The target is an SRPBCC domain-containing protein from Aestuariibaculum, or possibly one domain of it: MLQRVNFKVEISAEKSKVWEVLWGAETYPKWTKVFSEDSQVKTDWQEGSKALFVNGEGSGMVSRIYKRVTNEFMGIEHLGMLEKGIELPPDEKTKDWLGAKEDYTLTKVNGLTTLEVGLDTAEEYQLYFEKTFVEALQIVKELSENS

The starting design is a 72-residue minibinder with three helices: MAAFFAKAILIEAALHSGDDTLRRMARALLEILRRIAESGDIGSEEDRRLRREFRRVYRELRRYARRRRRRQ

Predicted complex (target, then binder):
Amino acid sequence: MLQRVNFKVEISAEKSKVWEVLWGAETYPKWTKVFSEDSQVKTDWQEGSKALFVNGEGSGMVSRIYKRVTNEFMGIEHLGMLEKGIELPPDEKTKDWLGAKEDYTLTKVNGLTTLEVGLDTAEEYQLYFEKTFVEALQIVKELSENS
Amino acid sequence: MAAFFAKAILIEAALHSGDDTLRRMARALLEILRRIAESGDIGSEEDRRLRREFRRVYRELRRYARRRRRRQ
């Protein structure tokens, strides 16, 4: 059963700069590397579009951008698995993960940008994500504040 | 981080498989994730060592799973 976990960081940069760091082709692999080496995405980031997220080991996710409000919200819904670039058909192993969401929210609070990440995941991965997102979001913060 | 979801899904499938080797590898991966969560500061020597071990065992799991599917 999937559970919702949340992470946040405050960043001394405009929402538009943080947005560019999160989803830019040059910066996306930099902050996501803590989860997977050579993280890449194939998508136009538009609402309704497919997104293919691939790690350096040749596996990944077929996802959809289910909602986008530029500079404020990017919602990603995970729909299936990739293996060596091929979309795998749904099966018993993937059904419980269908519709899992990964949500990114930017708000301006007291002159700072608050980035909040909401993630649907299984309980046994919660502490790993809590630790690892601290590093990932710190990288987003550093990239946003120093460029 | 979506690419890590594929790893989590494979581990869950292996954990609940009928194959003893897959289950043992899945349990080992979950134990490594637990130790990562409990280790010292992120980026420490222990943290880096555990993350390297996770990658190694995960590759073995994938390799084994692919061989098993092809053997029929």

The site combines strands, helices and loops. The start of the binder and its first helix lie against a largely hydrophobic surface that includes target Phe53, Met61, Trp97 and Phe129. The second helix covers target Tyr125 and Tyr128, while the following loop and third helix meet target Lys131, Glu57 and Glu83.

Nothing here is measured in a lab: the structures and the effect of every change are computed. Each design is made from, and compared with, the best so far, called the parent. Replacements are always in the binder.

Hypothetically, would p.Ala37Asp with p.Arg62Gln make this binder worse at binding the target, or better?

Prediction: Neither. At position 37 in the second helix, Asp keeps alanine's contact with target Leu127 and adds packing and a backbone hydrogen bond to target Tyr128. In the third helix, Gln62 exchanges arginine's salt bridge to target Glu83 for hydrogen bonds to that residue and the target's Glu57 backbone. Gains and losses may cancel, and the parent stays.

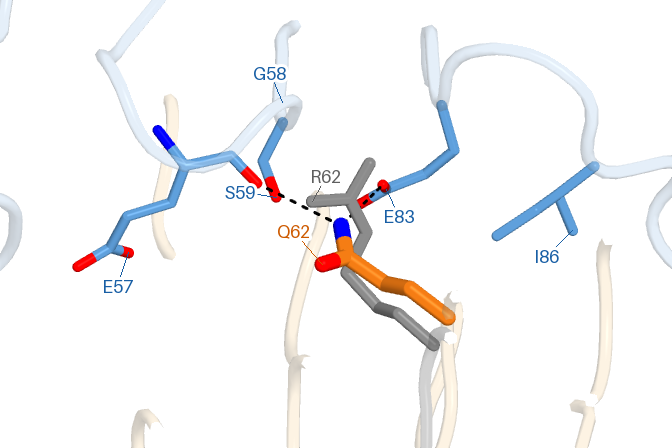
The p.Arg62Gln replacement near target Glu57, Glu83 and Ile86, with the old side chain gray, the new one orange and target residues blue. Only one of the repeated predictions is pictured each time, with dashes for its possible hydrogen bonds; the text counts only contacts that most of the models share.

Can p.Arg51Glu with p.Arg62Tyr be regarded as beneficial for engaging the target?

Prediction: No, the pair is detrimental and is dropped. In the third helix, Arg51 hydrogen-bonds to target Thr132, whereas Glu51 finds no steady partner. Tyr62 gives up the salt bridge and only grazes target Glu57, Gly58 and Glu83. Either loss could be responsible.

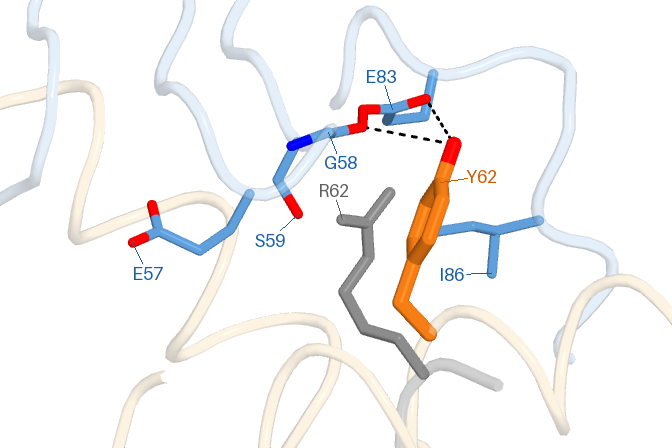
The p.Arg62Tyr replacement near target Glu57, Gly58 and Glu83.

What happens to binding in the p.Ile42Tyr variant?

Prediction: It likely stays put, so the parent stands. In the loop before the third helix, Ile42 rests on target Lys131 and Glu135. Tyrosine reaches target Lys33 and Val34 and makes a backbone hydrogen bond with target Glu135. Perhaps offsetting this, binder Asp47 loses its salt bridge to target Lys131, and binder Arg51 trades target Thr132 for the target's Val34 backbone.

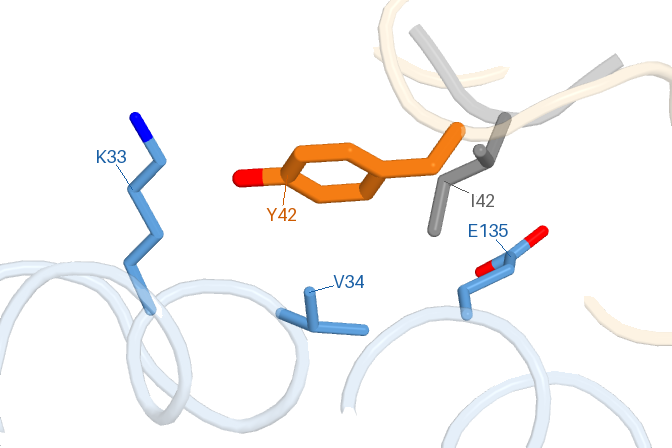
The p.Ile42Tyr replacement near target Lys33, Val34 and Glu135, with the old binder overlaid on the new pose.

Would p.Ile11Phe, in principle, weaken or strengthen binding?

Prediction: It weakens it, and is set aside. Ile11 in the first helix hardly reaches target Tyr125, while phenylalanine packs against it. Binder Arg51 lets go of target Thr132, but that also happens harmlessly with p.Ile42Tyr, so the contacts leave the decline unexplained.

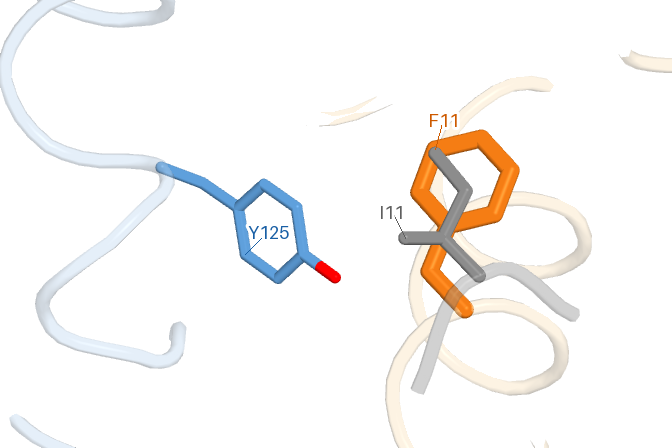
The p.Ile11Phe replacement beside target Tyr125.

Does p.Asp41His count as beneficial for engaging the target?

Prediction: No, it is inconsequential, and the parent remains. Both side chains at this loop position merely brush target Lys131, which probably explains why removing the negative charge matters little.

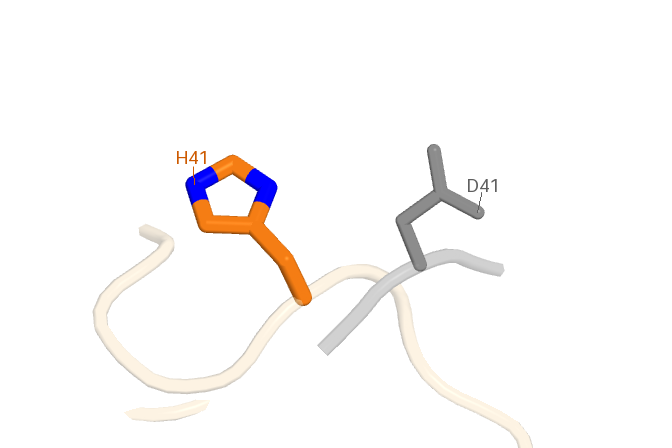
The p.Asp41His replacement, with no target residue close enough to draw.

How does binding respond to p.Phe5Tyr?

Prediction: It likely goes up. Phe5 in the first helix nestles among target Met61, His78, Trp97, Leu119 and Phe129. Tyrosine keeps most of this packing, swaps target Phe129 for Ala100, and hydrogen-bonds to the backbone of target Asp120. A hydroxyl in a hydrophobic pocket is costly unless it finds a partner, so this bond plausibly explains the gain. This design becomes the parent.

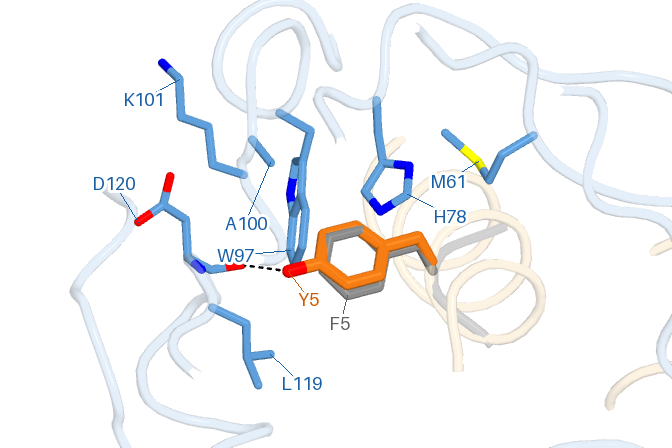
The p.Phe5Tyr replacement among target Met61, His78, Trp97, Ala100, Leu119 and Asp120.

Hypothetically, would p.Arg51Leu with p.Arg62Asn leave the binder worse off, or better?

Prediction: Worse, so neither is kept. Leu51 cannot make arginine's hydrogen bond to target Thr132 and has no lasting contact. In this parent, Arg62 forms salt bridges with target Glu57 and Glu83, whereas the shorter Asn62 only skims target Glu57 and Ser59. A new salt bridge from binder Arg55 to target Glu37 apparently does not compensate.

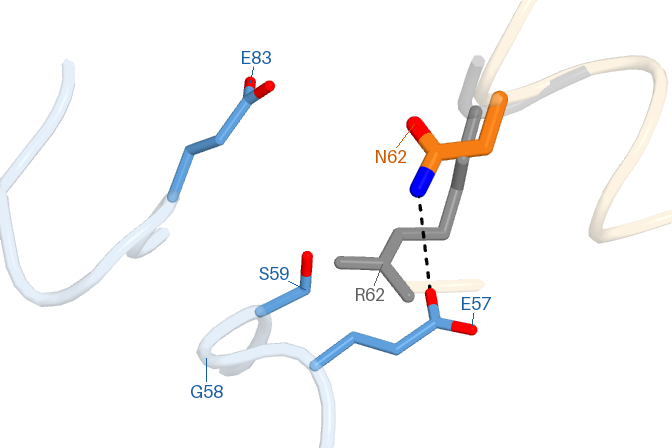
The p.Arg62Asn replacement near target Glu57, Ser59 and Glu83.

Is p.Ala2Thr with p.Ala13Asn beneficial for engaging the target?

Prediction: No, it is detrimental, and the parent holds. Both positions lie in the first helix. Ala2 touches target Phe53, and threonine adds target Met61, His78 and a hydrogen bond to Glu102. Position 13 stays marginal, near target Lys93. The added contacts do not explain the result, though crowding at position 2 or the weaker helix preference of both new residues might.

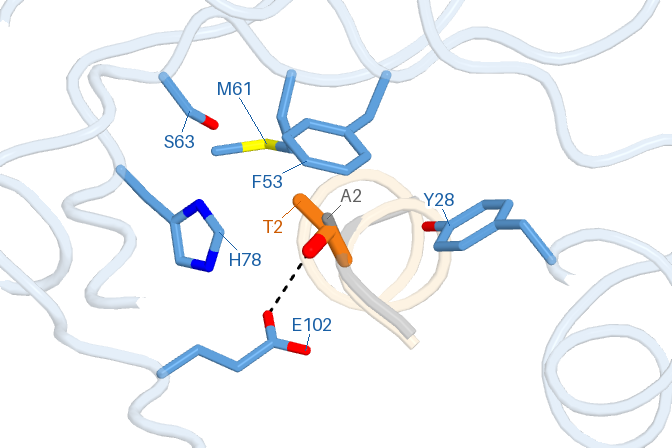
The p.Ala2Thr replacement near target Phe53, Met61, His78 and Glu102.

What becomes of binding with p.Arg62Ser alone?

Prediction: It likely stays put, and the parent is unchanged. Serine forfeits arginine's bonds to target Glu57 and Glu83, while binder Arg55 again pairs with target Glu37. Arg62 therefore seems dispensable. That casts suspicion on position 51 in the earlier pairs, although it is never changed alone.

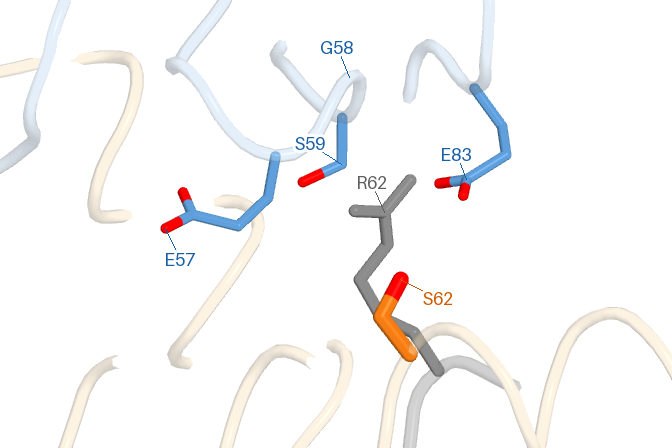
The p.Arg62Ser replacement near target Glu57, Ser59 and Glu83.

Would p.Ile9Arg with p.Ile36Leu be expected to worsen binding or improve it?

Prediction: It worsens it, and the pair is discarded. Ile9 in the first helix lies on target Met61, Met81, Thr94 and Trp97. Arginine loses target Thr94 and hydrogen-bonds to the target's Leu79 backbone. In the second helix, Leu36 preserves isoleucine's contacts with target Tyr128 and Lys131. A charge placed in a hydrophobic patch is the likelier cause.

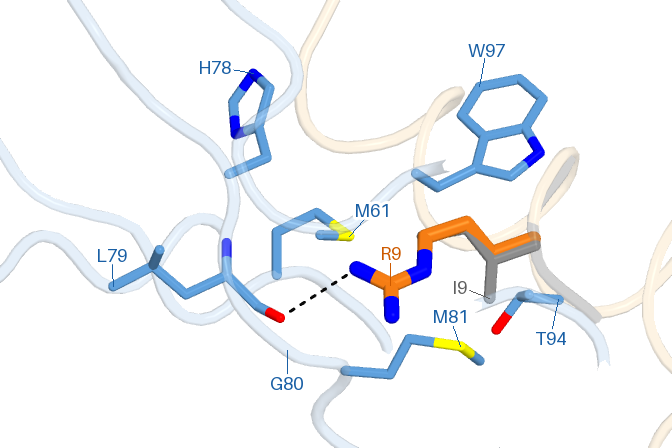
The p.Ile9Arg replacement among target Met61, Leu79, Met81, Thr94 and Trp97.

Can p.Met1Arg be considered beneficial for engaging the target?

Prediction: No, it is detrimental and is not retained. At the binder's tip, Met1 packs against target Phe35, Glu102, Leu119, Phe129 and Phe133. Arginine gains a salt bridge to target Glu102 and hydrogen bonds to target Tyr28 and Tyr104, but loses target Leu119 and Phe129. Those polar bonds may not repay the lost packing and the cost of taking a charge out of water.

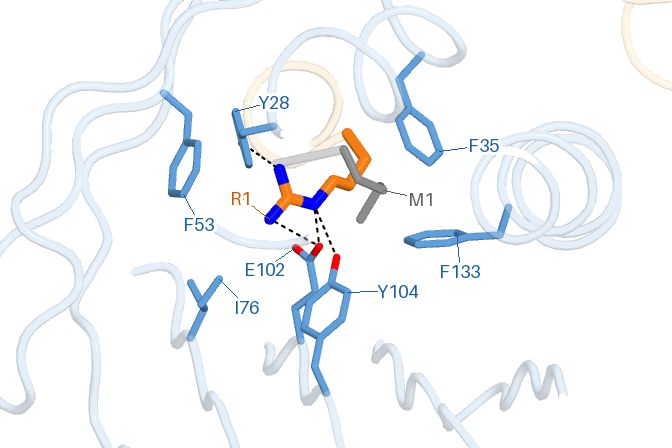
The p.Met1Arg replacement among target Tyr28, Phe35, Glu102, Tyr104 and Phe133.

What happens to binding when p.Lys7Asn accompanies p.Ile11Val?

Prediction: It likely stays put, leaving the parent in place. Lys7 in the first helix sits lightly against target Phe35, Ser36 and Asn55, and asparagine hydrogen-bonds to the last of these. Val11, like isoleucine, scarcely meets target Tyr125. Both positions seem peripheral enough to accept smaller, uncharged side chains.

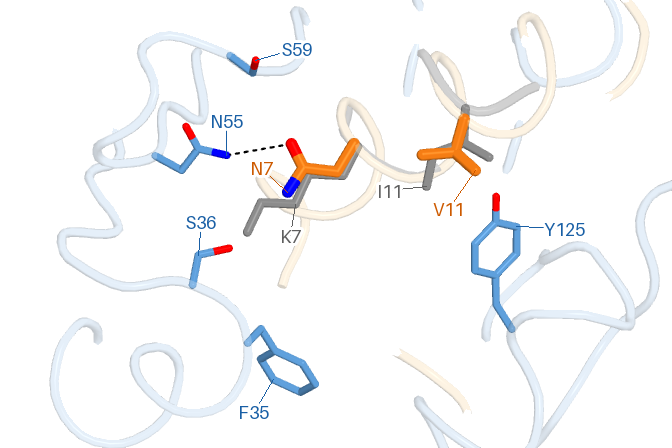
The p.Lys7Asn and p.Ile11Val replacements near target Phe35, Ser36, Asn55 and Tyr125.

Hypothetically, would p.Ala8Arg with p.Arg66Phe make binding worse or better?

Prediction: Far worse, so the parent stays. Ala8 in the first helix fits against target Trp97 and Tyr125. Arginine adds hydrogen bonds to target Thr121 and the target's Asp120 backbone, but binder Tyr5 loses its packing on target Trp97. In the third helix, Phe66 rests on target Glu83 and removes a positive charge near target Lys84. Crowding by Arg8 is a plausible cause, though the effects are not separated.

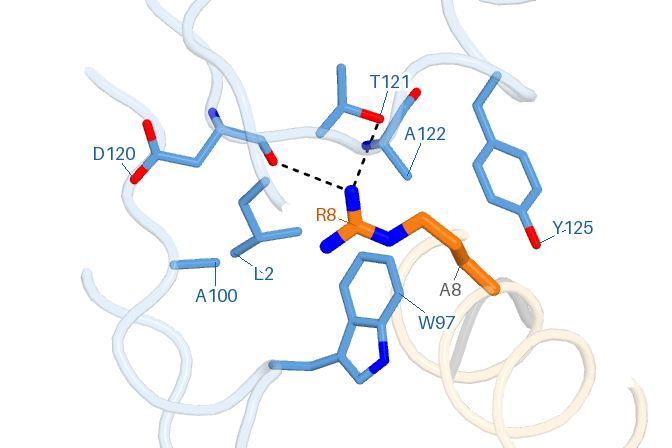
The p.Ala8Arg replacement near target Trp97, Asp120, Thr121 and Tyr125.

Does engagement of the target benefit from p.Ile9Val with p.Ala13Glu?

Prediction: No, the pair is inconsequential and is not adopted. Val9 loses target Met61 but keeps target Met81, Thr94 and Trp97, presumably enough hydrophobic contact. Glu13 leans on target Lys93, which alanine hardly touches, but also approaches the like charge of target Asp91.

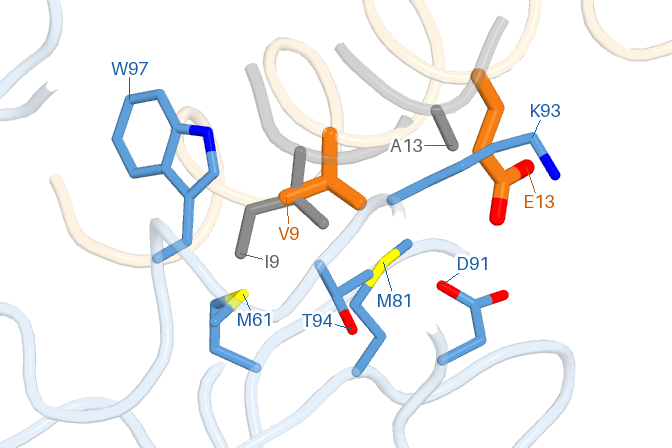
The p.Ile9Val and p.Ala13Glu replacements near target Met61, Met81, Asp91, Lys93 and Trp97.

How does binding fare in the variant with p.Leu10Arg and p.Ile42Tyr?

Prediction: It likely goes up, and both are carried forward. Leu10 in the first helix only brushes target Met81, whereas arginine lies along it and forms a salt bridge with target Glu83. Tyr42 keeps target Glu135 and exchanges target Lys131 for Val34. Since Tyr42 alone makes little difference on an earlier parent, Arg10 may be the main contributor, but it is not tested separately.

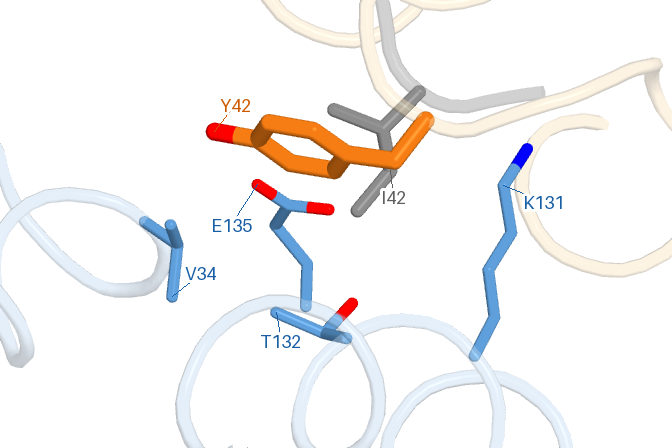
The p.Ile42Tyr replacement near target Val34, Lys131, Thr132 and Glu135.

Would p.Ala3Arg with p.Ala14Gly, in theory, make the binder worse or better at binding?

Prediction: Better, and this design becomes the parent. Both positions are in the first helix. Ala3 barely reaches the target, while arginine spreads over target Ser36, Ser39, Phe53, Val54 and Asn55, hydrogen-bonding to target Ser39 and the target's Glu37 backbone. Position 14 has no steady contact before or after. Filling the space at position 3 is the natural explanation, although Gly14 could contribute indirectly.

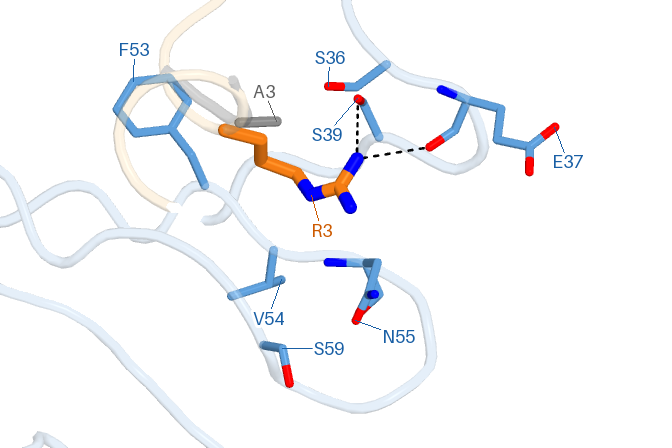
The p.Ala3Arg replacement near target Ser36, Glu37, Ser39, Phe53, Val54 and Asn55.

Can p.Lys7Glu with p.Ile9Val be regarded as beneficial for engaging the target?

Prediction: No, it is strongly detrimental and is dropped. Glu7 loses lysine's light contact with target Phe35 and Ser36, Val9 again loses target Met61, and binder Arg3 no longer hydrogen-bonds to target Ser39. Earlier pairs tolerate Val9 and an uncharged Asn7, so the negative charge is the suspect, perhaps because the nearby target loop carries Glu37 and Asp38.

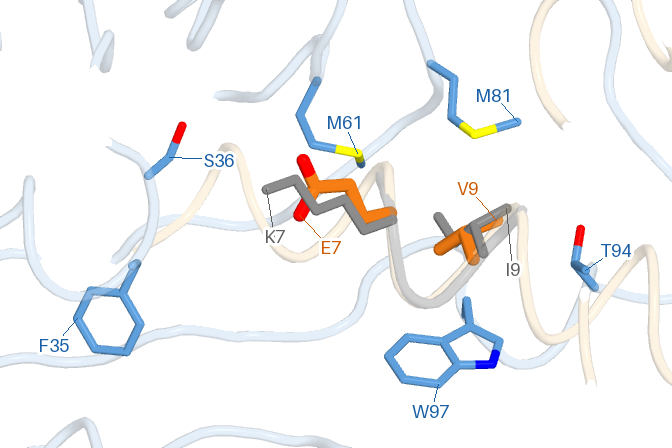
The p.Lys7Glu and p.Ile9Val replacements near target Phe35, Ser36, Met61, Met81 and Trp97.

What happens to binding in the p.Arg3Leu variant?

Prediction: It likely stays put, so Arg3 remains. Leucine covers the same target surface and adds target Gly60, without arginine's hydrogen bonds. This suggests that filling the space matters more here than charge.

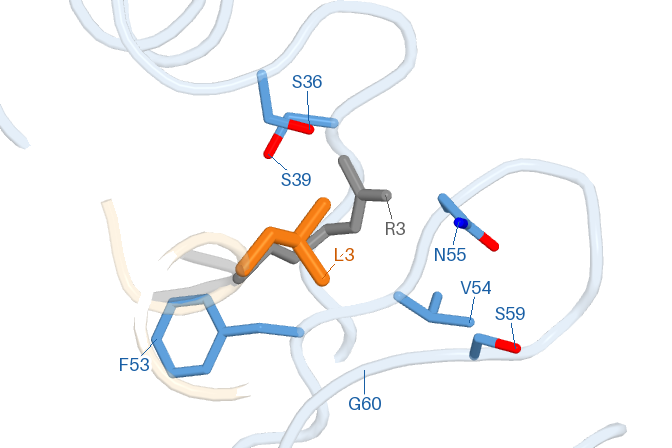
The p.Arg3Leu replacement near target Ser36, Ser39, Phe53, Asn55 and Gly60.

The best design carries p.Ala3Arg, p.Phe5Tyr, p.Leu10Arg, p.Ala14Gly and p.Ile42Tyr. It is predicted to bind far better than the start, with a confidently modelled interface: MARFYAKAIRIEAGLHSGDDTLRRMARALLEILRRIAESGDYGSEEDRRLRREFRRVYRELRRYARRRRRRQ

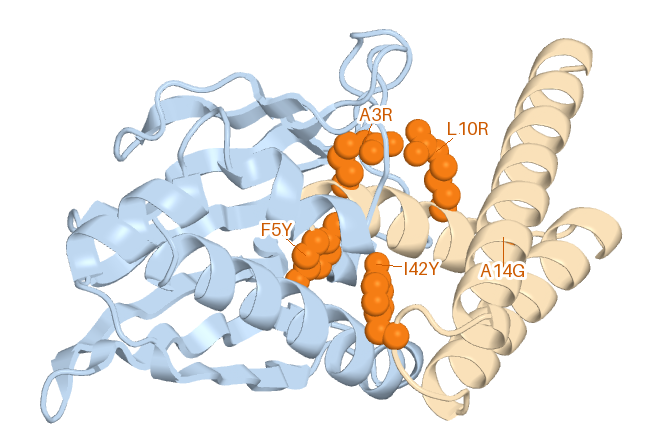
The final complex, with the target pale blue, the binder pale orange and side chains that differ from the start as orange spheres.

The predictions favor a binder anchored by its tip and first helix. They favor Met1 in the target's aromatic pocket, a space-filling Arg or Leu at position 3, and Tyr5, whose ring packs while its hydroxyl reaches the target's Asp120 backbone. Results from paired replacements also point to small residues at positions 2 and 8, Ile or Val at 9, Arg10 facing target Glu83, and keeping Arg51. Binder Phe4, Leu30, Leu33 and Ile36 provide hydrophobic cover for target Tyr125 and Tyr128, while positions 41, 42 and 62 appear more forgiving.

The predictions argue against Arg1 and Phe11 and, less directly, against arginine at 8 or 9 and glutamate at 7. Extra hydrogen bonds do not reliably help. This target appears to reward them when the hydrophobic fit is preserved and any added charge stays at the rim.